The surface that concerns us was a mostly helical face of a DUF1858 domain-containing protein from Candidatus Shapirobacteria. Where the binder came to cover it, aspartates and glutamates lay among a few hydrophobic and uncharged polar side chains.

The target sequence: MKKEEKLISKDMVIAELVEKYPDLAMVLVEDYGFHCIGCFASGMETLEQGAMVHGMGKEDIKVMIENLNELLMSEKNSGKSKTGN

The starting binder, a nanobody (VHH): QVQLVESGGGLVQAGGSLRLSCAASGRTSRILAMGWFRQAQGKEREFVATIYWSRGSTYYTNSVKGRFTISRDDATNTVYLQMNSLKPEDTAIYYCAAARVFYPNLYDDPDRYRYWGQGTQVTVSS

Co-folded model of the target and the binder:
Amino acid sequence: MKKEEKLISKDMVIAELVEKYPDLAMVLVEDYGFHCIGCFASGMETLEQGAMVHGMGKEDIKVMIENLNELLMSEKNSGKSKTGN
Amino acid sequence: QVQLVESGGGLVQAGGSLRLSCAASGRTSRILAMGWFRQAQGKEREFVATIYWSRGSTYYTNSVKGRFTISRDDATNTVYLQMNSLKPEDTAIYYCAAARVFYPNLYDDPDRYRYWGQGTQVTVSS
């Protein structure tokens, strides 16, 4: 399991993530506590920069990126669910 | 949209063993951590163990290390808690819990777990 399947990196601009992957933007809000995602959406802050503002260290950021990529791949493969909660 | 069903609880003598199971169903593709919390009568819910699905990493509260083992079955989206050398202090309702993402520094915080089972009673007689 290697890096060629990662679509999201710590250097990805948060605004790009919000545009490309709105379901993952909601994970940042709901699960990672990025409650002011709109504050980052108009800037050039990366996922790493946003995570550091929320007090996350390097290992926290690494696991966050890993989780986001796994959720992204899982949603692409499971497309039969129509309603999230 | 994720349902967790615990089983395997019951009455056991001190020094005995039990194996708890928690089966996840529904949108299980949105779960990257599963674990166990417990609540004794009159006490707050406390963390027991969790497993990070992506790496299989396991985490335990100190009082159960060496006695309890958490494991998973990816094929059935089921997590197990093998509880050995049980003590009366382990008596509690055991709740299965699942989180959409894993939190390395907050793995023991119940507020990080989005889905919860109904609980299964474990009673350890002295």

Residues are numbered sequentially along each chain, without an antibody numbering scheme. All structures were modeled, and the effects on binding are estimates that no experiment has tested.

Each variant was made from the best design so far, which we will call the reference, and compared with it. The first reference was the starting nanobody, which could not be placed on the target with confidence.

## Variant 1: Y52R

Y52R, in the binder's CDR2 loop, was predicted to stabilize the complex and was carried forward. The nanobody now had a defined position, with R52 forming a salt bridge to target E70. A long, positively charged side chain plausibly suited this acidic surface better than a neutral ring, although we had no reliable tyrosine contacts to compare.

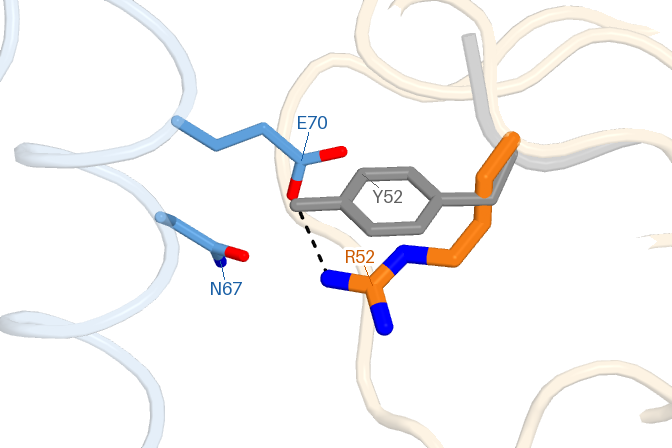
Y52R near target N67 and E70, with the old binder laid onto the new pose; in close-ups the old side chain is gray, the new one orange and target residues blue. Here and below, any dashes link polar atoms that lie close in one sampled model; only those that persist from model to model count as bonds in the text.

## Variant 2: F102W

Enlarging an aromatic ring in CDR3 with F102W reduced predicted binding, so phenylalanine stayed. Both residues hydrogen-bonded to target N67 through their backbone, and the differences appeared in CDR1. Binder R27 and S29 gained polar contacts, while R30 lost its packing on target V27 and its salt bridges to E30 and D31. The larger ring may have nudged the binder into a poorer fit.

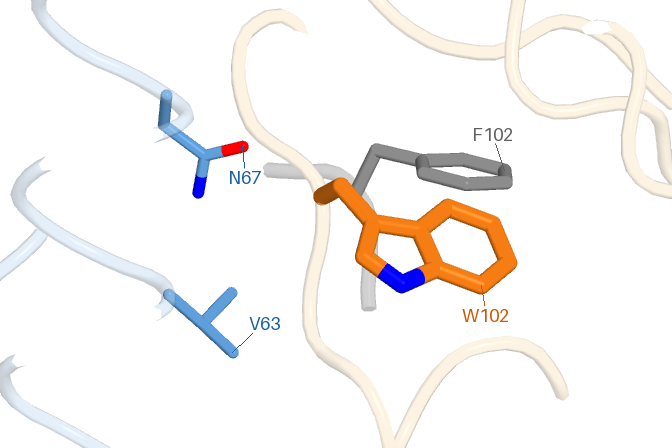
F102W beside target V63 and N67.

## Variant 3: Y103F

Next door, Y103F removed a single hydroxyl and improved predicted binding, giving a new reference. The tyrosine had rested on target V63, whereas the phenylalanine lay against D31 and Y32, and the whole binder shifted. Binder R30 traded target V27, E30 and D31 for a salt bridge with E75. The backbone of binder S29 bonded to target S74, and binder R55 settled against target E66. The benefit could have come from this repositioning as much as from the ring itself.

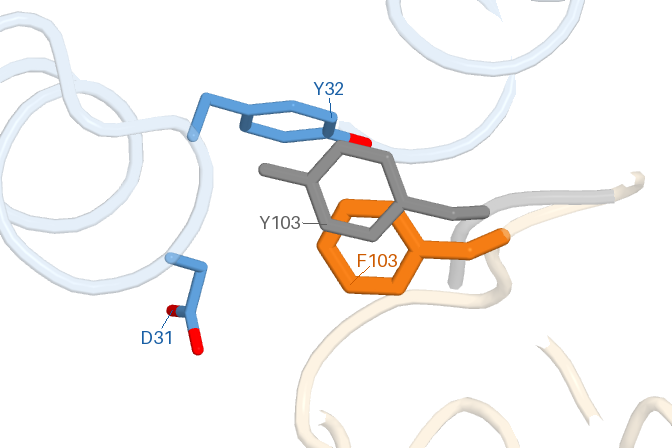
Y103F with target D31 and Y32, the old binder laid onto the new pose.

## Variant 4: F102H

F102H was predicted to destabilize the complex greatly and was discarded. The backbone bond to target N67 survived, binder R100 gained packing on target V27, and binder R55 lost its packing on target E66. Such small changes hardly explain so large an effect, but the smaller, more polar histidine may have supported the CDR3 loop less well.

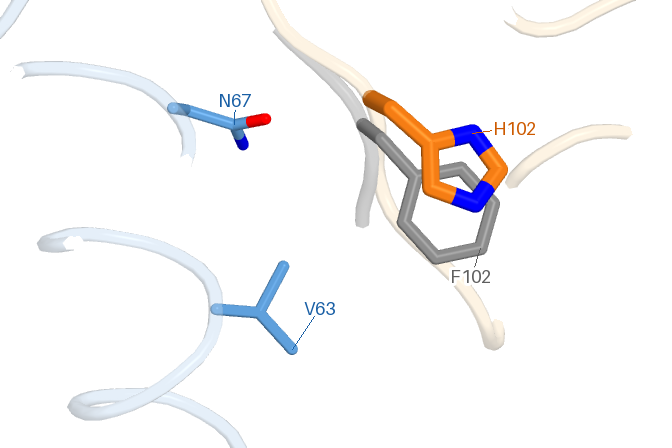
F102H near target V63 and N67.

## Variant 5: R114N

With R114N, near the end of CDR3, predicted binding was reduced and the reference stood. The arginine had formed a salt bridge with target D31 and a hydrogen bond to the backbone of E30. Asparagine, shorter and neutral, made no lasting contact. Binder L32 and S54 also lost contacts with target E70, as did binder R100 with target E30, suggesting that R114 helped steady the wider interface.

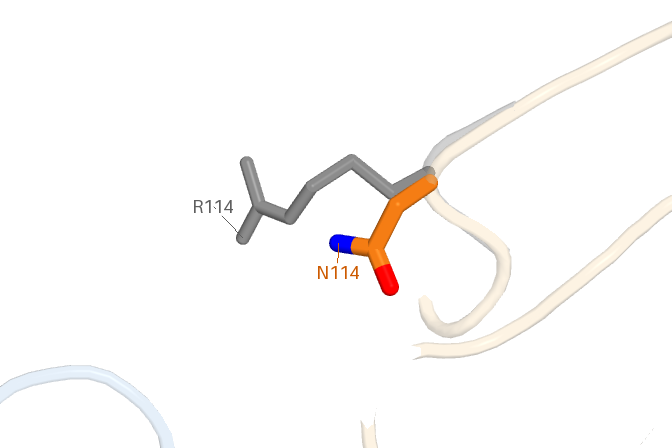
R114N, with the old binder laid onto the new pose and no target residue close enough to draw.

## Variant 6: R52N

Back in CDR2, R52N sharply reduced predicted binding, and arginine was retained. By now R52 formed salt bridges with both E66 and E70 of the target, and asparagine held neither. Its neighbors suffered too: S54 lost its hydrogen bond to target E70, and R55 lost its bridge to E70 and packing on E66. The reach and charge of R52 seemed to anchor the loop.

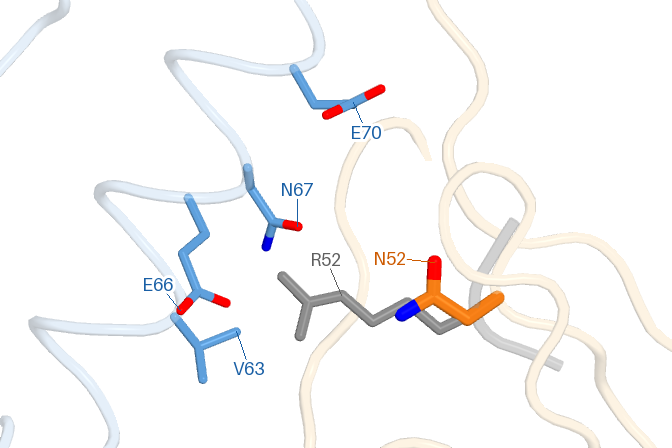
R52N facing target V63, E66, N67 and E70.

## Variant 7: R30S and L32I

Together, the CDR1 mutations R30S and L32I were predicted to destabilize the complex severely, and neither was kept. R30 had paired with target D23 and E75, while L32 had nestled against N67, E70 and L71. Afterward, the binder could no longer be placed reliably. Serine removed length and charge, and isoleucine moved a branch closer to the backbone; either or both could have been responsible.

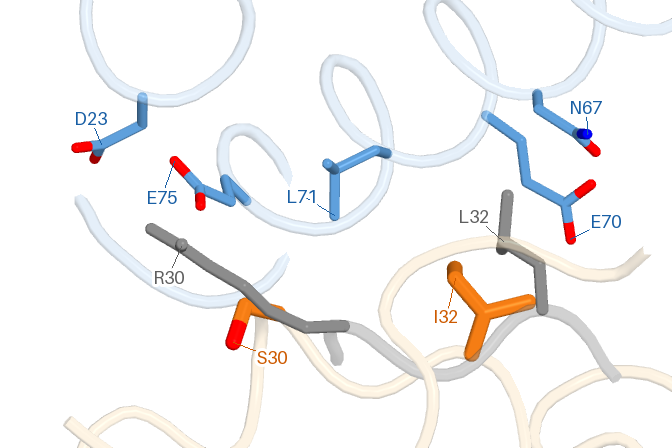
R30S and L32I with target D23, N67, E70, L71 and E75.

## Variant 8: A33T

Predicted binding improved with A33T in CDR1, and this variant became the reference. Neither alanine nor threonine touched the target consistently, so the contacts leave the gain unexplained. An indirect effect on the shape of the loop is one possibility.

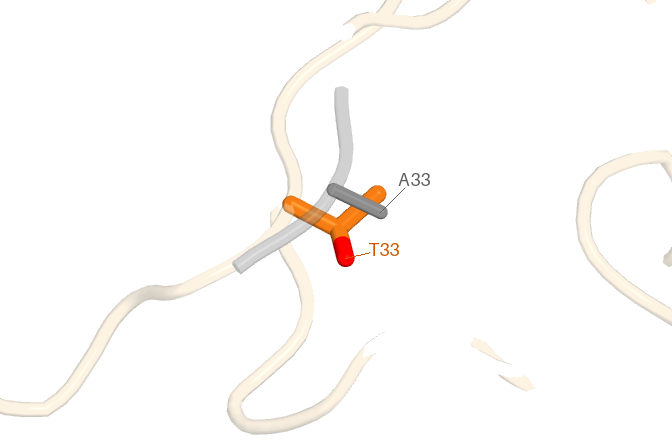
A33T, with no target residue near enough to show.

## Variant 9: R55K and R112Y

Combining R55K in CDR2 with R112Y in CDR3 reduced predicted binding, and both were dropped. R55 had packed on target E66 and bridged to both E66 and E70, but lysine kept only the E70 bridge. R112 had merely grazed target D31, and tyrosine found no steady partner. Binder S29 did gain a hydrogen bond to target E75. Arginine's broad guanidinium group probably served two glutamates better than lysine's single amine, though the mutations were not tested apart.

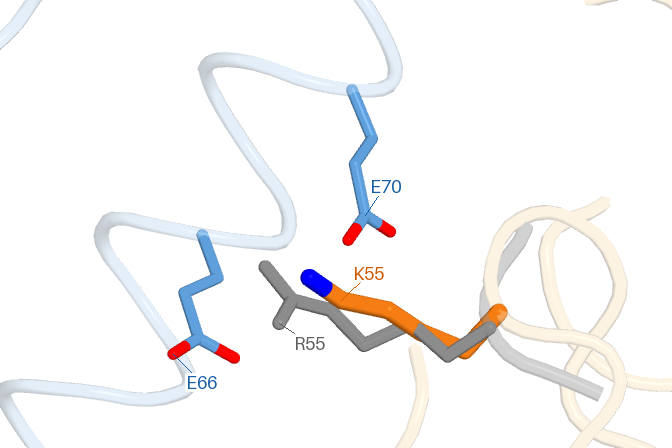
R55K beside target E66 and E70.

## Variant 10: S54K and N105F

S54K in CDR2 and N105F in CDR3 were jointly predicted to stabilize the complex, and both entered the reference. Lysine kept serine's packing on target E70 but hydrogen-bonded to S74 instead of E70. Where N105 had only brushed target D60, phenylalanine lay against E59 and D60, and binder P104 also reached E59. Notice that acidic residues have carbon atoms on which a ring can rest. Binder R52 lost its bridge to target E70, a cost the pair apparently outweighed.

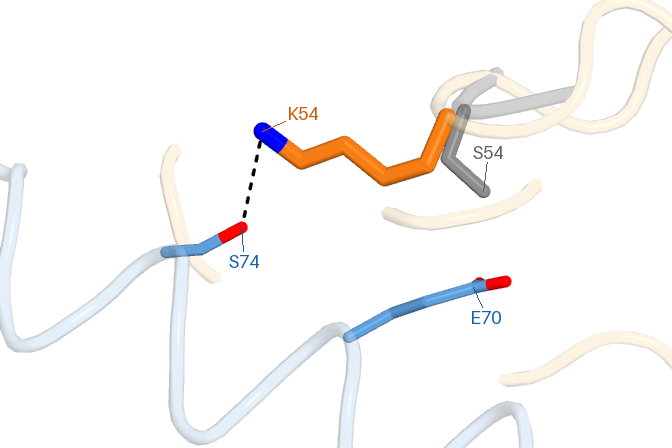
S54K with target E70 and S74.

## Variant 11: R30W and K54R

R30W with K54R left predicted binding essentially unchanged, so the reference remained. At binder position 54, arginine reproduced lysine's contacts with target E70 and S74. At position 30, tryptophan gave up the salt bridge to target E75, packed against D23, L24, V27 and L71, and hydrogen-bonded to the L71 backbone. Broad packing may thus have compensated for the lost charge pair.

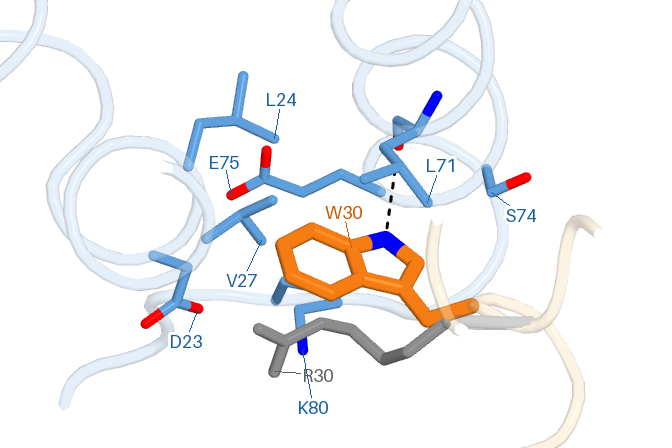
R30W among target residues including D23, L24, V27, L71 and E75.

## Variant 12: W53L and L106D

The pair W53L in CDR2 and L106D in CDR3 improved predicted binding and was carried forward. Neither position had a persistent target contact before or after, but binder R52 recovered its salt bridge with target E70. A subtle adjustment of the loops might account for that, although we cannot assign it to either mutation.

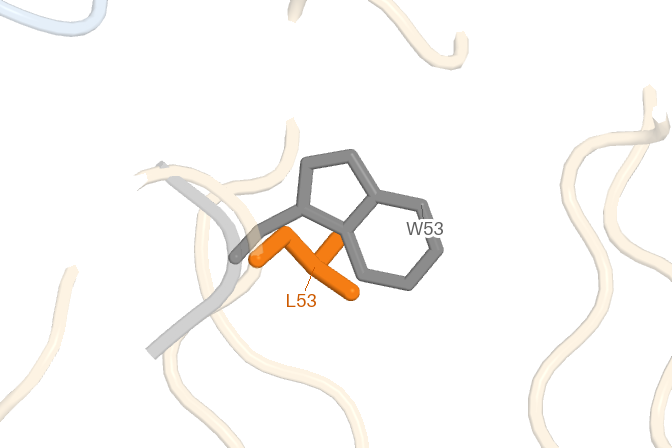
W53L, with no target residue close enough to appear.

## Variant 13: P104A and F105W

Predicted binding was reduced by the adjacent CDR3 mutations P104A and F105W, which were set aside. Proline had covered target E59, D60 and V63, while alanine reached only V63. Tryptophan stayed against E59 but replaced phenylalanine's packing on D60 with a hydrogen bond. Thinner packing and the loss of proline's rigidity were both plausible causes.

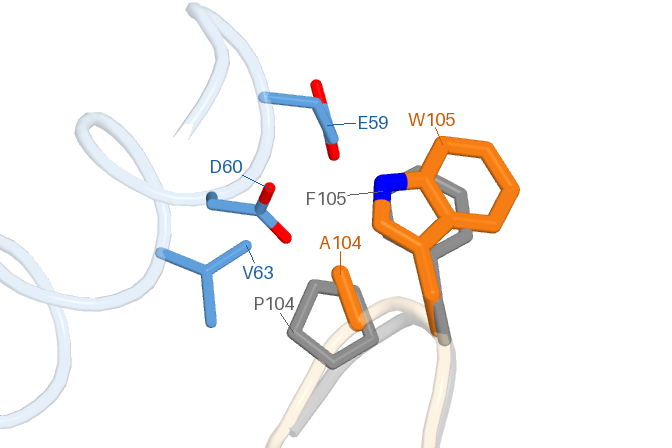
P104A and F105W near target E59, D60 and V63.

## Variant 14: R55F and R114K

R55F and R114K, made together, were predicted to destabilize the complex, so both arginines stayed. F55 only skimmed target E66 and E70, where R55 had packed and formed salt bridges. K114 kept its charge yet lost the bridge to target D31, scarcely touching it or E30. Elsewhere, binder R27 and R112 gained contacts while S29 and R100 lost some. The result suggested that arginine's reach and shape mattered along with its charge.

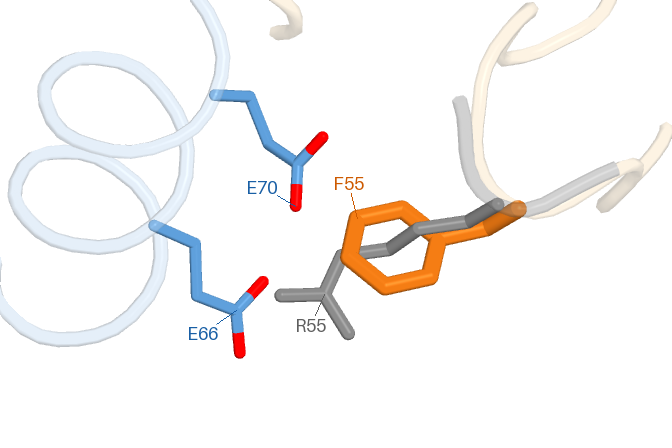
R55F next to target E66 and E70.

## Variant 15: P104S

On its own, P104S reduced predicted binding and was not adopted. Serine stayed against target V63 and made a hydrogen bond to D60, but lost proline's packing on E59 and D60. Alanine had lost that same packing, which points to a role for the proline ring in covering this patch or stiffening the loop.

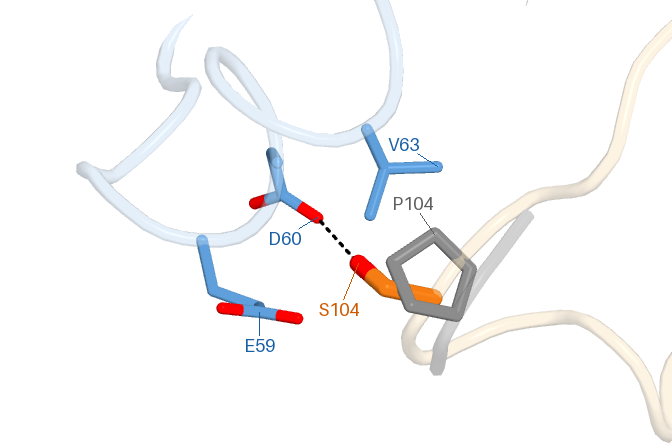
P104S with target E59, D60 and V63.

## Variant 16: R100Y

A large reduction in predicted binding followed R100Y in CDR3, and the reference held. Arginine had done two jobs, packing against target V27 and D31 while forming salt bridges with E30 and D31. Tyrosine made only glancing contact with D31 and L71, and binder S29 lost its hydrogen bond to target E75. A rigid, neutral ring apparently could not replace a flexible cation at this acidic pair.

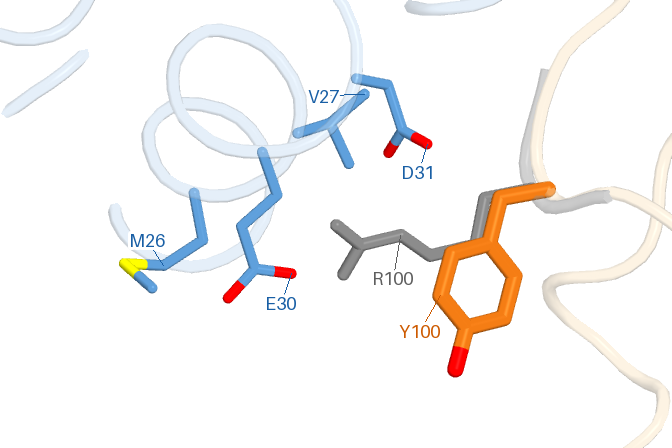
R100Y near target M26, V27, E30 and D31.

## Variant 17: F102M

F102M was predicted to destabilize the complex strongly and was rejected. Phenylalanine had made its backbone bond to target N67, but with methionine no dependable binding arrangement emerged. Since tryptophan and histidine had also fared worse, the position seemed to call for a nonpolar ring of just this size, perhaps to shape CDR3.

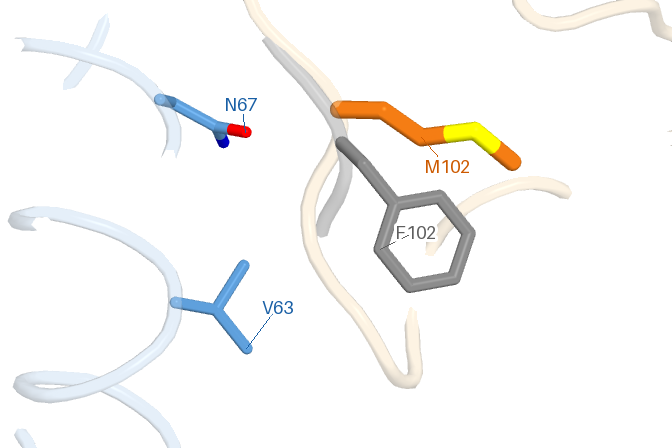
F102M beside target V63 and N67.

## Variant 18: V101H

With V101H, also in CDR3, predicted binding was greatly reduced, and valine stayed. It had been tucked against target D31, Y32 and N67, whereas the histidine variant could not be positioned with confidence. The site probably had too little room for a larger, polar ring.

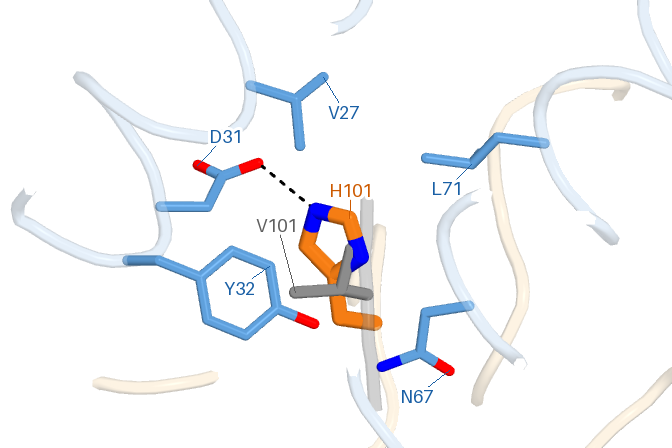
V101H among target V27, D31, Y32, N67 and L71.

## The design and its lessons

The best design was variant 12, carrying A33T, Y52R, W53L, S54K, Y103F, N105F and L106D. Its predicted binding was greatly improved over the start, and its interface was modeled with confidence.

Its sequence: QVQLVESGGGLVQAGGSLRLSCAASGRTSRILTMGWFRQAQGKEREFVATIRLKRGSTYYTNSVKGRFTISRDDATNTVYLQMNSLKPEDTAIYYCAAARVFFPFDYDDPDRYRYWGQGTQVTVSS

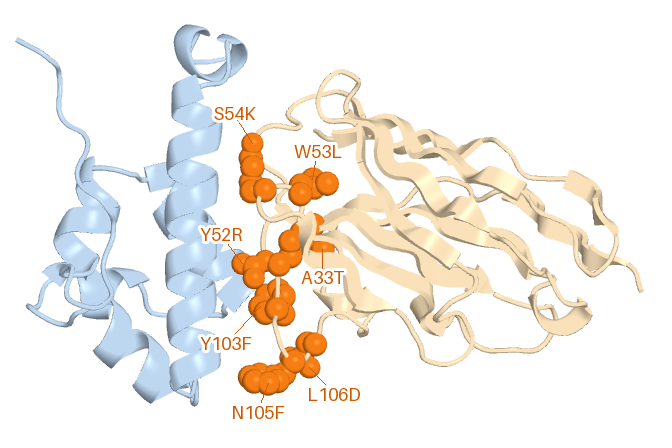
The whole final complex, with the target pale blue, the binder pale orange and side chains that differ from the start as orange spheres.

So what did this target want from a binder? The predictions favored arginines at its acidic clusters: binder R52 and R55 at target E66 and E70, R100 at target E30 and D31, and R114 at target D31. They also favored closely fitted nonpolar residues: binder V101 and F103 against target D31 and Y32, P104 and F105 over target E59 and D60, and L32 beside target N67, E70 and L71. At binder position 102, whose backbone bonded to target N67, phenylalanine outperformed every replacement tried.

There appeared to be more freedom at binder position 54, which took lysine or arginine, and at position 30, which took arginine or tryptophan, although those alternatives were tested only together. The predictions argued against shortening or neutralizing the four anchoring arginines, assuming lysine could stand in for them, giving up the proline at 104, or changing the size and polarity of V101 and F102.